Scientist: The target is an ArsR family transcriptional regulator from the Asgard group, possibly just one domain of it: MSETWTAIPLRNLIVSILRKRHGVILNDELNRAVRKEWGKEPSRSEMNAALMQLEINGIVHVSQITKTKRRIEIIKDGLEFLAVDED

The starting nanobody, numbered sequentially along its chain, is: QVQLQESGGGLVQAGGSLRLSCAASGIISSSNSMAWYRQTPGKQRERIAIILSGDRTYYVDSVKGRFTISRDDAKNTMYLQMNSLIPEDTAVYYCNLREIRGRRITRFWGRGTQVTVSS

Folding the sequences together gives this model.
């Protein structure tokens, strides 16, 4: 069953949140922002999968700043998220 | 300027193993990822494995469990261990580096190395 008419895909929501936050967010803040917009907090597995796909496609960069905190940063290719990846 | 050189390709019987290497020369920012692509004639180049910052890895389903990507940052070298090879793995394998500087991506490619798996 598609969720497209009641929710947007998590990957698209993450990019939307990043754009509102000037392209940078910490993982805990991202989880809270997703909960606010999505109506539920994503599971660790869901968040990791979405972030991995964004990172694989060159849309975000994820860096570890402490053992428990990661920085998620939109990169230049991610500013054109809807464009086809021409890598 | 970064240059990439693949090595380790060749002819191998089905069920066999090969280890590919990709040596990177030049100064590389710590914000980078490396990947292996492969291409057969008449088909689009396919990314089959990627190693991201923090050594996180991803594989396409067709190679999961058989191929292992790794890197040695001290030598600026990436590896692809290919086990349980099948004829469908026959392709030219390309090394790719994505370097991130100030939210910009620069991409570098090797020249490729042929892998041929005979039945």
């Amino acid at each position: 069953m598609s969720e497209t008419w009641t929710a947007i895909p998590l990957r698209n929501l993450i990019v939307s949140i990043l754009r509102k936050r000037h392209g940078v967010i910490l993982n805990d803040e991202l989880n809270r922002a997703v909960r606010k917009e999505w109506g539920k907090e994503p599971s660790r597995s869901e968040m990791n999968a979405a972030l991995m796909q964004l990172e694989i496609n060159g849309i975000v960069h994820v860096s570890q700043i402490t053992k428990t905190k990661r920085r998620i940063e939109i990169i230049k290719d991610g500013l054109e998220f809807l464009a086809v990846d021409e890598d | 300027q970064v240059q990439l050189q693949e090595s380790g390709g060749g002819l191998v019987q089905a069920g066999g193993s090969l280890r590919l290497s990709c040596a990177a020369s030049g100064i590389i920012s710590s914000s980078n990822s490396m990947a292996w692509y492969r291409q057969t004639p008449g088909k689009q180049r396919e990314r089959i494995a990627i190693i991201l910052s923090g050594d996180r890895t991803y594989y396409v389903d067709s190679v999961k469990g058989r191929f292992t990507i790794s890197r040695d940052d001290a030598k600026n070298t990436m590896y692809l261990q290919m086990n349980s090879l099948i004829p469908e793995d026959t392709a030219v394998y390309y090394c790719n580096l994505r370097e991130i500087r100030g939210r910009r991506i620069t991409r570098f490619w090797g020249r490729g190395t042929q892998v041929t798996v005979s039945s």

Colleague: All structures and effects on binding here are computed estimates, with no experimental test behind them.

Scientist: Does predicted binding get worse or better with R103G?

Colleague: Much worse, most likely. Arg103 in the binder's CDR3 rests against the target's Gly23 and Glu73, forms a salt bridge with Glu73, and shares a backbone hydrogen bond with Lys76. With glycine, the nanobody has no reliable modeled pose. This design seems to need the side chain's grip, so the starting sequence remains our template.

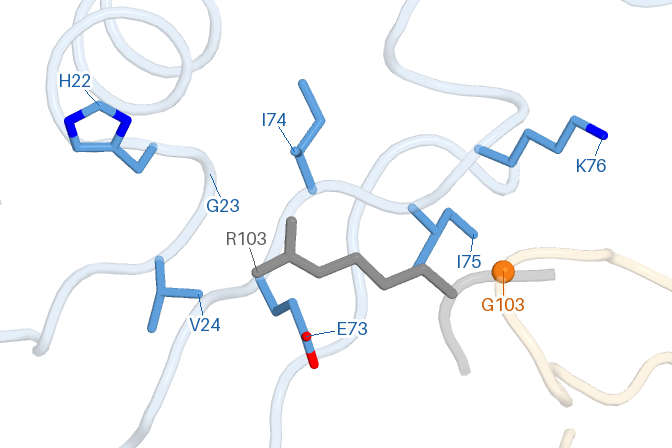
R103G is overlaid on the template's pose near the target's Gly23, Glu73 and Lys76, with the old side chain gray, the new one orange and target residues blue. Each close-up shows one of several predicted models, with close polar atoms joined by dashes; the description keeps to bonds found in a majority of the models.

Scientist: True or false: I50L would outperform the template.

Colleague: False, it is predicted to underperform badly. Ile50 in CDR2 lies against Ile56 on a target helix, and with leucine no convincing complex emerges. Both are hydrophobic and equal in size, but leucine branches farther from the backbone, so I suspect the fit depends on shape.

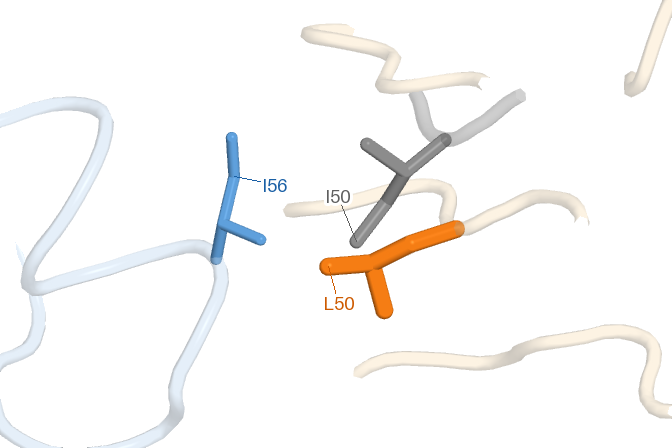
I50L is shown beside the target's Ile56.

Scientist: Tell me what Y58S does to affinity.

Colleague: It raises it, according to the prediction. Tyr58 in CDR2 leans on the target's Ile56, whereas serine only grazes Ile56 and Met52. The binder also loses Arg47's hydrogen bond to the Ile56 backbone and Arg107's salt bridge with Asp77. These losses don't explain the gain, though the ring is evidently dispensable. Y58S joins the template.

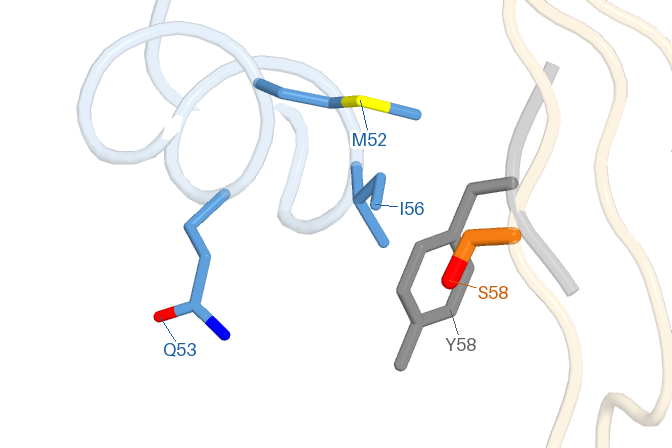
Y58S is shown with the target's Met52, Gln53 and Ile56.

Scientist: On this new template, does R103G compromise recognition?

Colleague: Yes, predicted recognition is severely compromised. Arg103 has its earlier contacts, and now also touches the target's Lys76 more broadly and hydrogen-bonds to the His22 backbone. Glycine again leaves the pose uncertain, which suggests that Ser58 doesn't make up for the missing arginine.

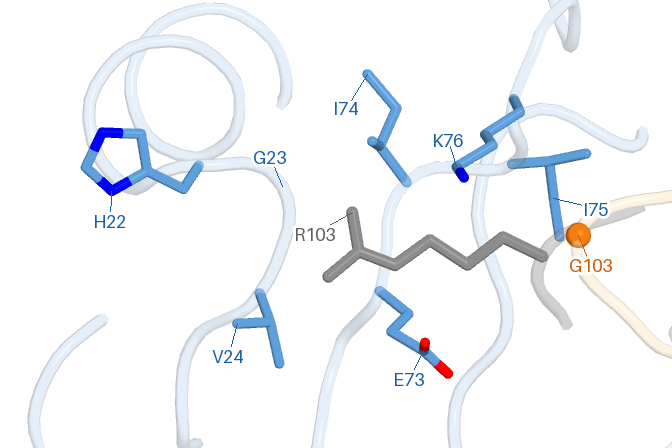
R103G is overlaid on the template's pose near the target's His22, Gly23, Glu73 and Lys76.

Scientist: Is binding likely to be worse or better with L52Y?

Colleague: Far worse, most likely. Leu52 in CDR2 nestles against Met52 and Glu55 on the target's helix, while the tyrosine variant finds no dependable placement. A long, rigid ring with a polar tip may not fit where a compact aliphatic group does. Leucine stays.

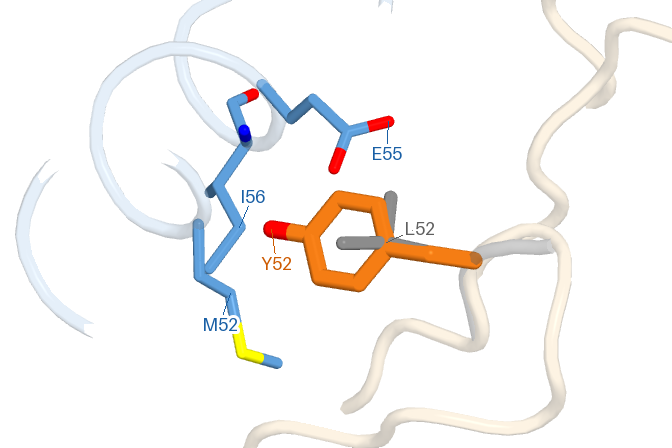
L52Y is overlaid on the template's pose beside the target's Met52, Glu55 and Ile56.

Scientist: True or false: S53D would beat the template.

Colleague: False, the two are expected to roughly tie. Ser53 in CDR2 only brushes the target's Glu55 and Val62. Aspartate puts a negative charge near Glu55, which is unfavorable in principle, but the small side chain seems to be accommodated. We keep serine.

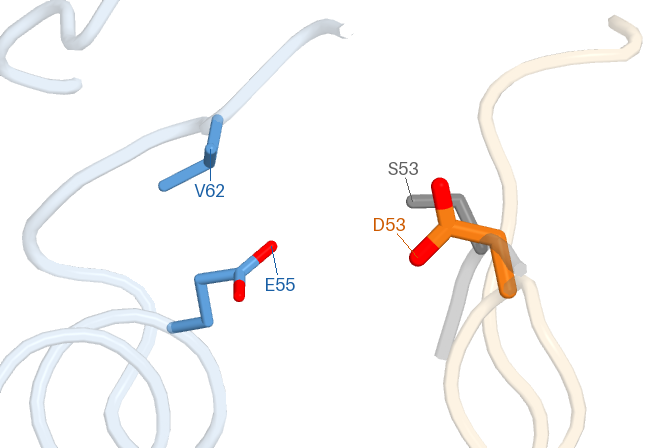
S53D is shown near the target's Glu55 and Val62.

Scientist: What do G54L and R103G together do to affinity?

Colleague: They raise the predicted affinity. Gly54 in CDR2 has no consistent contact, but leucine reaches Gln64 and Arg70 on the target's strands, probably covering their aliphatic portions. The binder's Leu52 gains contact with Ile56, although its Arg56 now sits near the similarly charged Arg70. Gly103 gives up the side-chain contacts but keeps the backbone hydrogen bond with Lys76, which needs no side chain.

R103G alone does so poorly on the same template that G54L appears to compensate, perhaps by anchoring another part of the interface. We have no prediction for G54L alone. Both mutations enter the template.

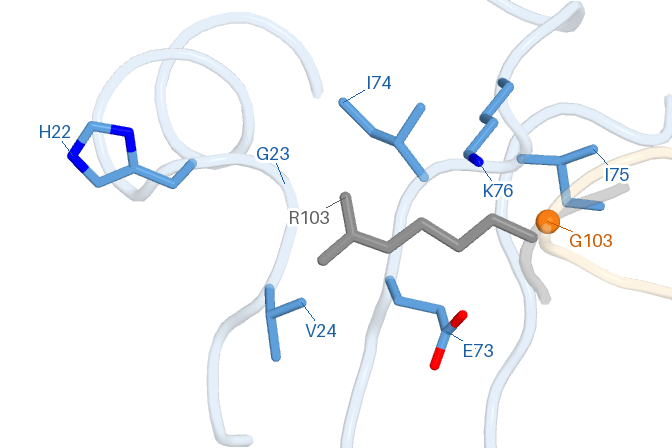
The R103G mutation of this pair is shown near the target's His22, Gly23, Glu73 and Lys76.

Scientist: Does I105L compromise recognition?

Colleague: Yes, heavily, in the model. Ile105 in CDR3 sits against Gly58 and Ile75 in the target's loops, and the leucine variant has no trustworthy pose. As at binder position 50, hydrophobicity alone seems insufficient, and isoleucine's branching may be what suits the surface. Ile105 stays.

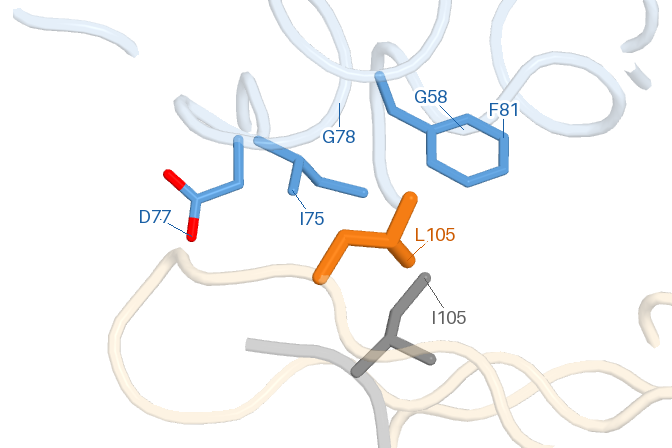
I105L is shown with the target's Gly58, Ile75 and Phe81.

Scientist: Would S53Y make binding worse or better?

Colleague: Much worse, most likely. In the current template, Ser53 hydrogen-bonds to the backbone of the target's Val62. Tyrosine trades that bond for contact with His61 and Ser63. Since aspartate was tolerated on an earlier template, bulk against this strand may be the trouble, along with the lost bond. Serine remains.

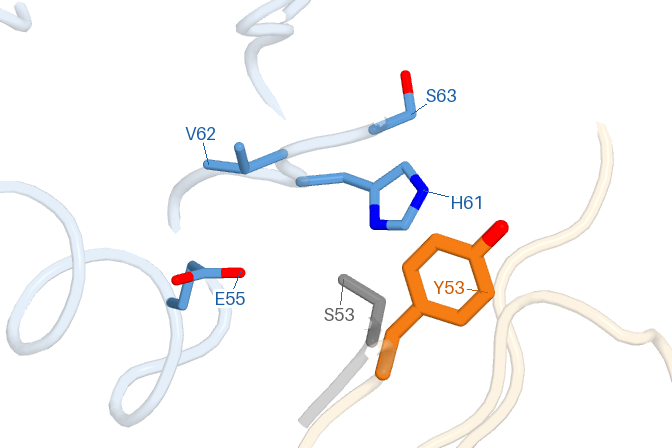
S53Y is shown beside the target's His61, Val62 and Ser63.

Scientist: True or false: R56W would bind better than the template.

Colleague: False, the prediction is about a tie. Arg56 in CDR2 touches the target's Met52 and forms a salt bridge with Glu55, but lies near the positive Arg70. Tryptophan spreads across Asn48, Leu51, Met52, Val62 and Arg70. The binder's Ser31 also settles against His61, and its Leu54 against Val62 and Ser63. Broader contact and less repulsion may just offset the lost salt bridge. We keep arginine.

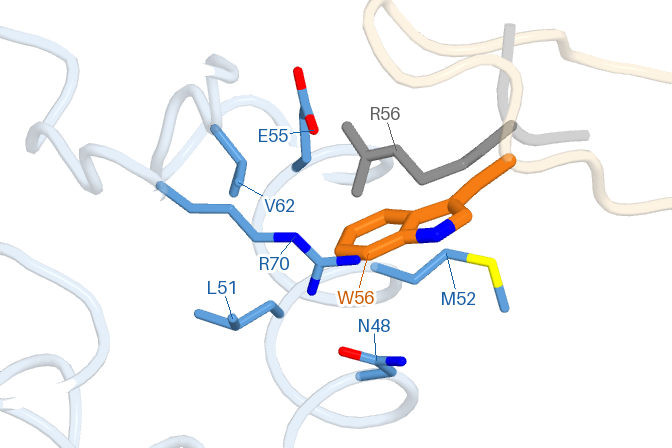
R56W is shown among the target's Asn48, Leu51, Met52, Glu55, Val62 and Arg70.

Scientist: Tell me how S31I affects affinity.

Colleague: It raises the computed affinity. Position 31 in CDR1 only skims the target's His61 with either side chain, and the differences lie elsewhere. The binder's Asn32 gains a hydrogen bond to His61, and its Ile105 and Arg107 meet Phe81. Meanwhile Ile100 loses contact with the target's Ile75, and Ile105 with Gly58. The benefit may therefore be indirect, through a shift in how the loops sit. S31I goes into the template.

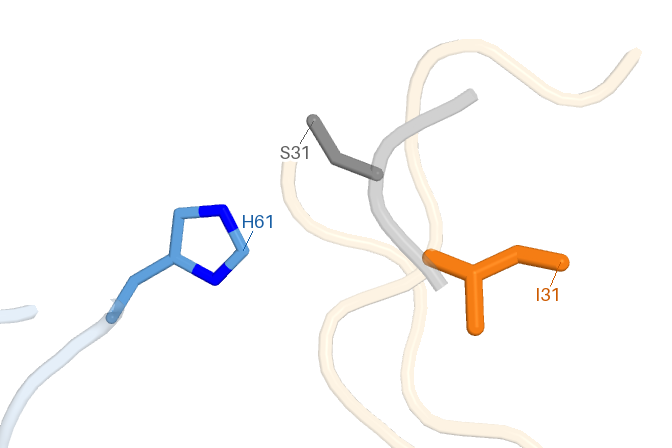
S31I is shown near the target's His61.

Scientist: Does I100L compromise recognition?

Colleague: No, predicted recognition is essentially unaffected. Ile100 in CDR3 rests on the target's His61, and leucine does the same. This site seems less particular about branching than binder positions 50 and 105. With nothing gained, isoleucine stays.

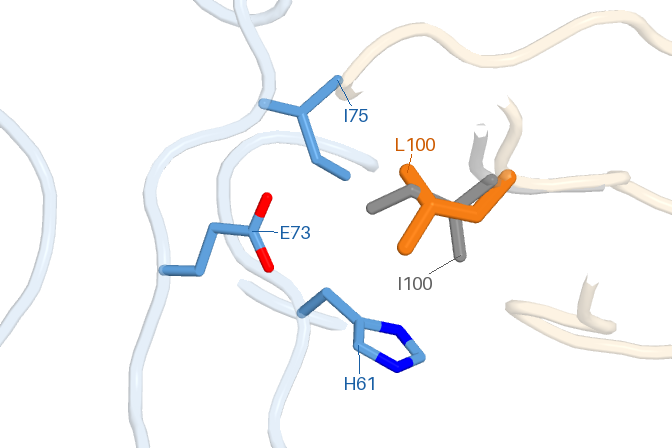
I100L is shown with the target's His61, Glu73 and Ile75.

Scientist: Does S30T make binding worse or better?

Colleague: Most likely neither. Ser30 in CDR1 has no lasting contact, and threonine's extra methyl group brings only a glancing touch with the target's His61. The binder's Ile105 and Arg107 lose contact with Phe81, at no evident cost. Position 30 looks peripheral, and the template is unchanged.

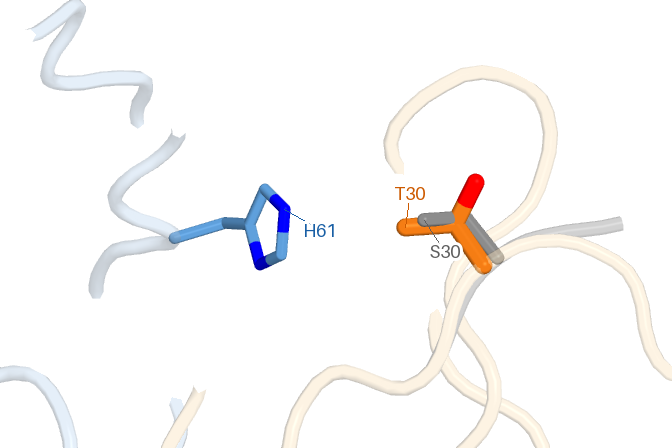
S30T is shown near the target's His61.

Scientist: True or false: G103N would outperform the template.

Colleague: False, they are predicted to be about level. Asparagine keeps glycine's backbone hydrogen bond with the target's Lys76 and adds contact with Glu73. However, the binder's Gly102 loses its backbone hydrogen bond to Lys76, and Ile105 leaves Phe81. The gain and losses may cancel, so Gly103 stays.

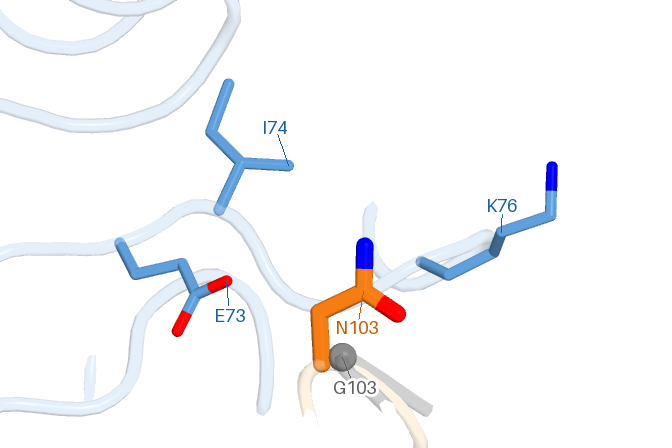
G103N is shown beside the target's Glu73, Ile74 and Lys76.

Scientist: What does the pair G103R and R107H do to affinity?

Colleague: It leaves predicted affinity about the same. Arg103 keeps the backbone bond with the target's Lys76, touches Gly23 and hydrogen-bonds to the His22 backbone, but doesn't recover its salt bridge with Glu73. At position 107 in CDR3, histidine loses arginine's contact with Phe81 and finds no regular partner. The binder's Ile100 regains Ile75, while Gly102 loses its bond to Lys76 and Ile105 slips off Phe81. We can't separate the effects of the mutations, and neither is kept.

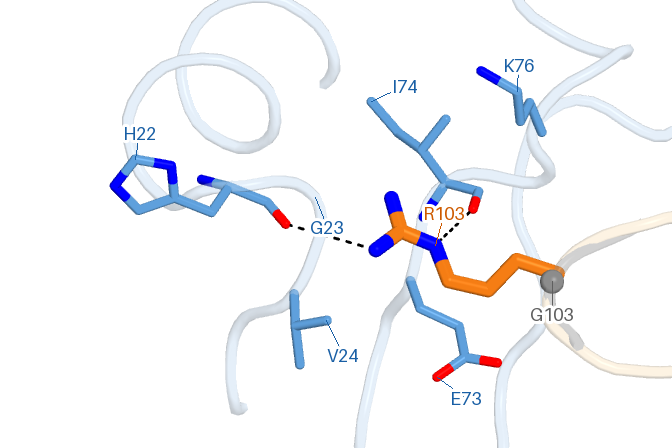
The G103R mutation of this pair is shown near the target's His22, Gly23, Glu73 and Lys76.

Scientist: Do I100K and R104I together compromise recognition?

Colleague: No, modeled recognition is much the same. Lys100 keeps isoleucine's contact with the target's His61, reaches Ile75 and forms a salt bridge with Glu73, though it also approaches the positive Arg71. Arg104 in CDR3 lies along the target's Lys76, whereas isoleucine makes no consistent contact. Again Gly102 loses its bond to Lys76 and Ile105 loses Phe81. The trade may be even, but the individual effects are unknown. Neither mutation is carried forward.

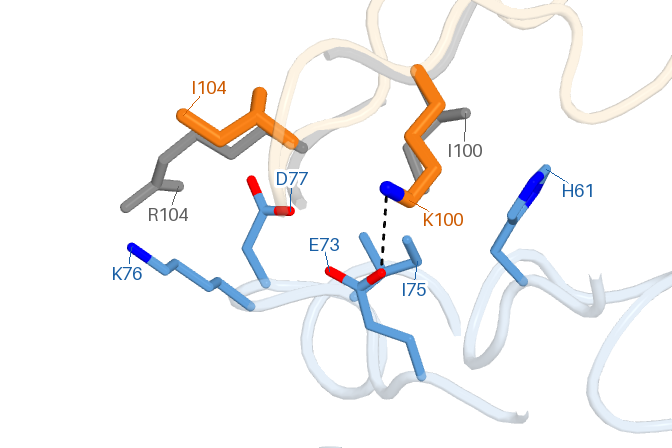
I100K and R104I are shown with the target's His61, Glu73, Ile75 and Lys76.

Scientist: Which design comes out best overall?

Colleague: The one carrying S31I, G54L, Y58S and R103G, which has a confidently modeled interface and is predicted to bind far better than the start: QVQLQESGGGLVQAGGSLRLSCAASGIISSINSMAWYRQTPGKQRERIAIILSLDRTSYVDSVKGRFTISRDDAKNTMYLQMNSLIPEDTAVYYCNLREIRGGRITRFWGRGTQVTVSS

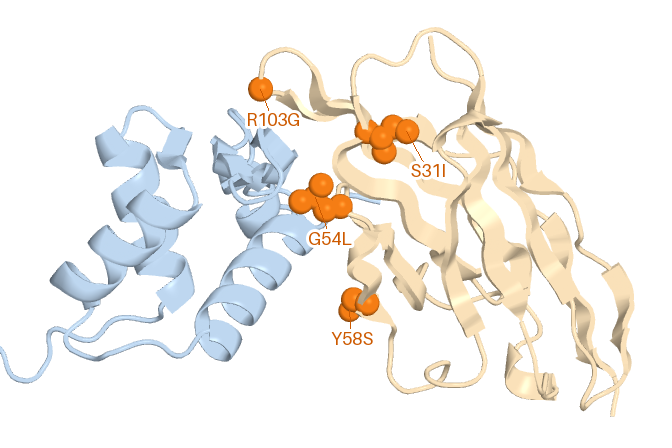
The final complex shows the target in pale blue and the binder in pale orange, with side chains that differ from the start as orange spheres.

Scientist: So what does this target want from a binder?

Colleague: The predictions favor closely fitting aliphatic side chains against the target's helix at Met52, Glu55 and Ile56, supplied by the binder's Ile50 and Leu52, with Arg98 hydrogen-bonding to the helix backbone. Along the target's strands, they favor a small residue such as Ser53 by the Val62 backbone, Leu54 against Arg70, and Asn32 bonding to His61. They also prefer isoleucine to serine at binder position 31 and serine to tyrosine at 58, though direct contacts explain neither preference.

In CDR3, the favored arrangement has Ile105 against the target's Ile75 and Phe81, and the backbone of Gly102 and Gly103 bonding to Lys76. Binder positions 30, 56 and 100 look more forgiving, as does 103 once Leu54 is present. The predictions argue against tyrosine at 52 or 53, leucine at 50 or 105, and replacing Arg103 with glycine without the support of Leu54.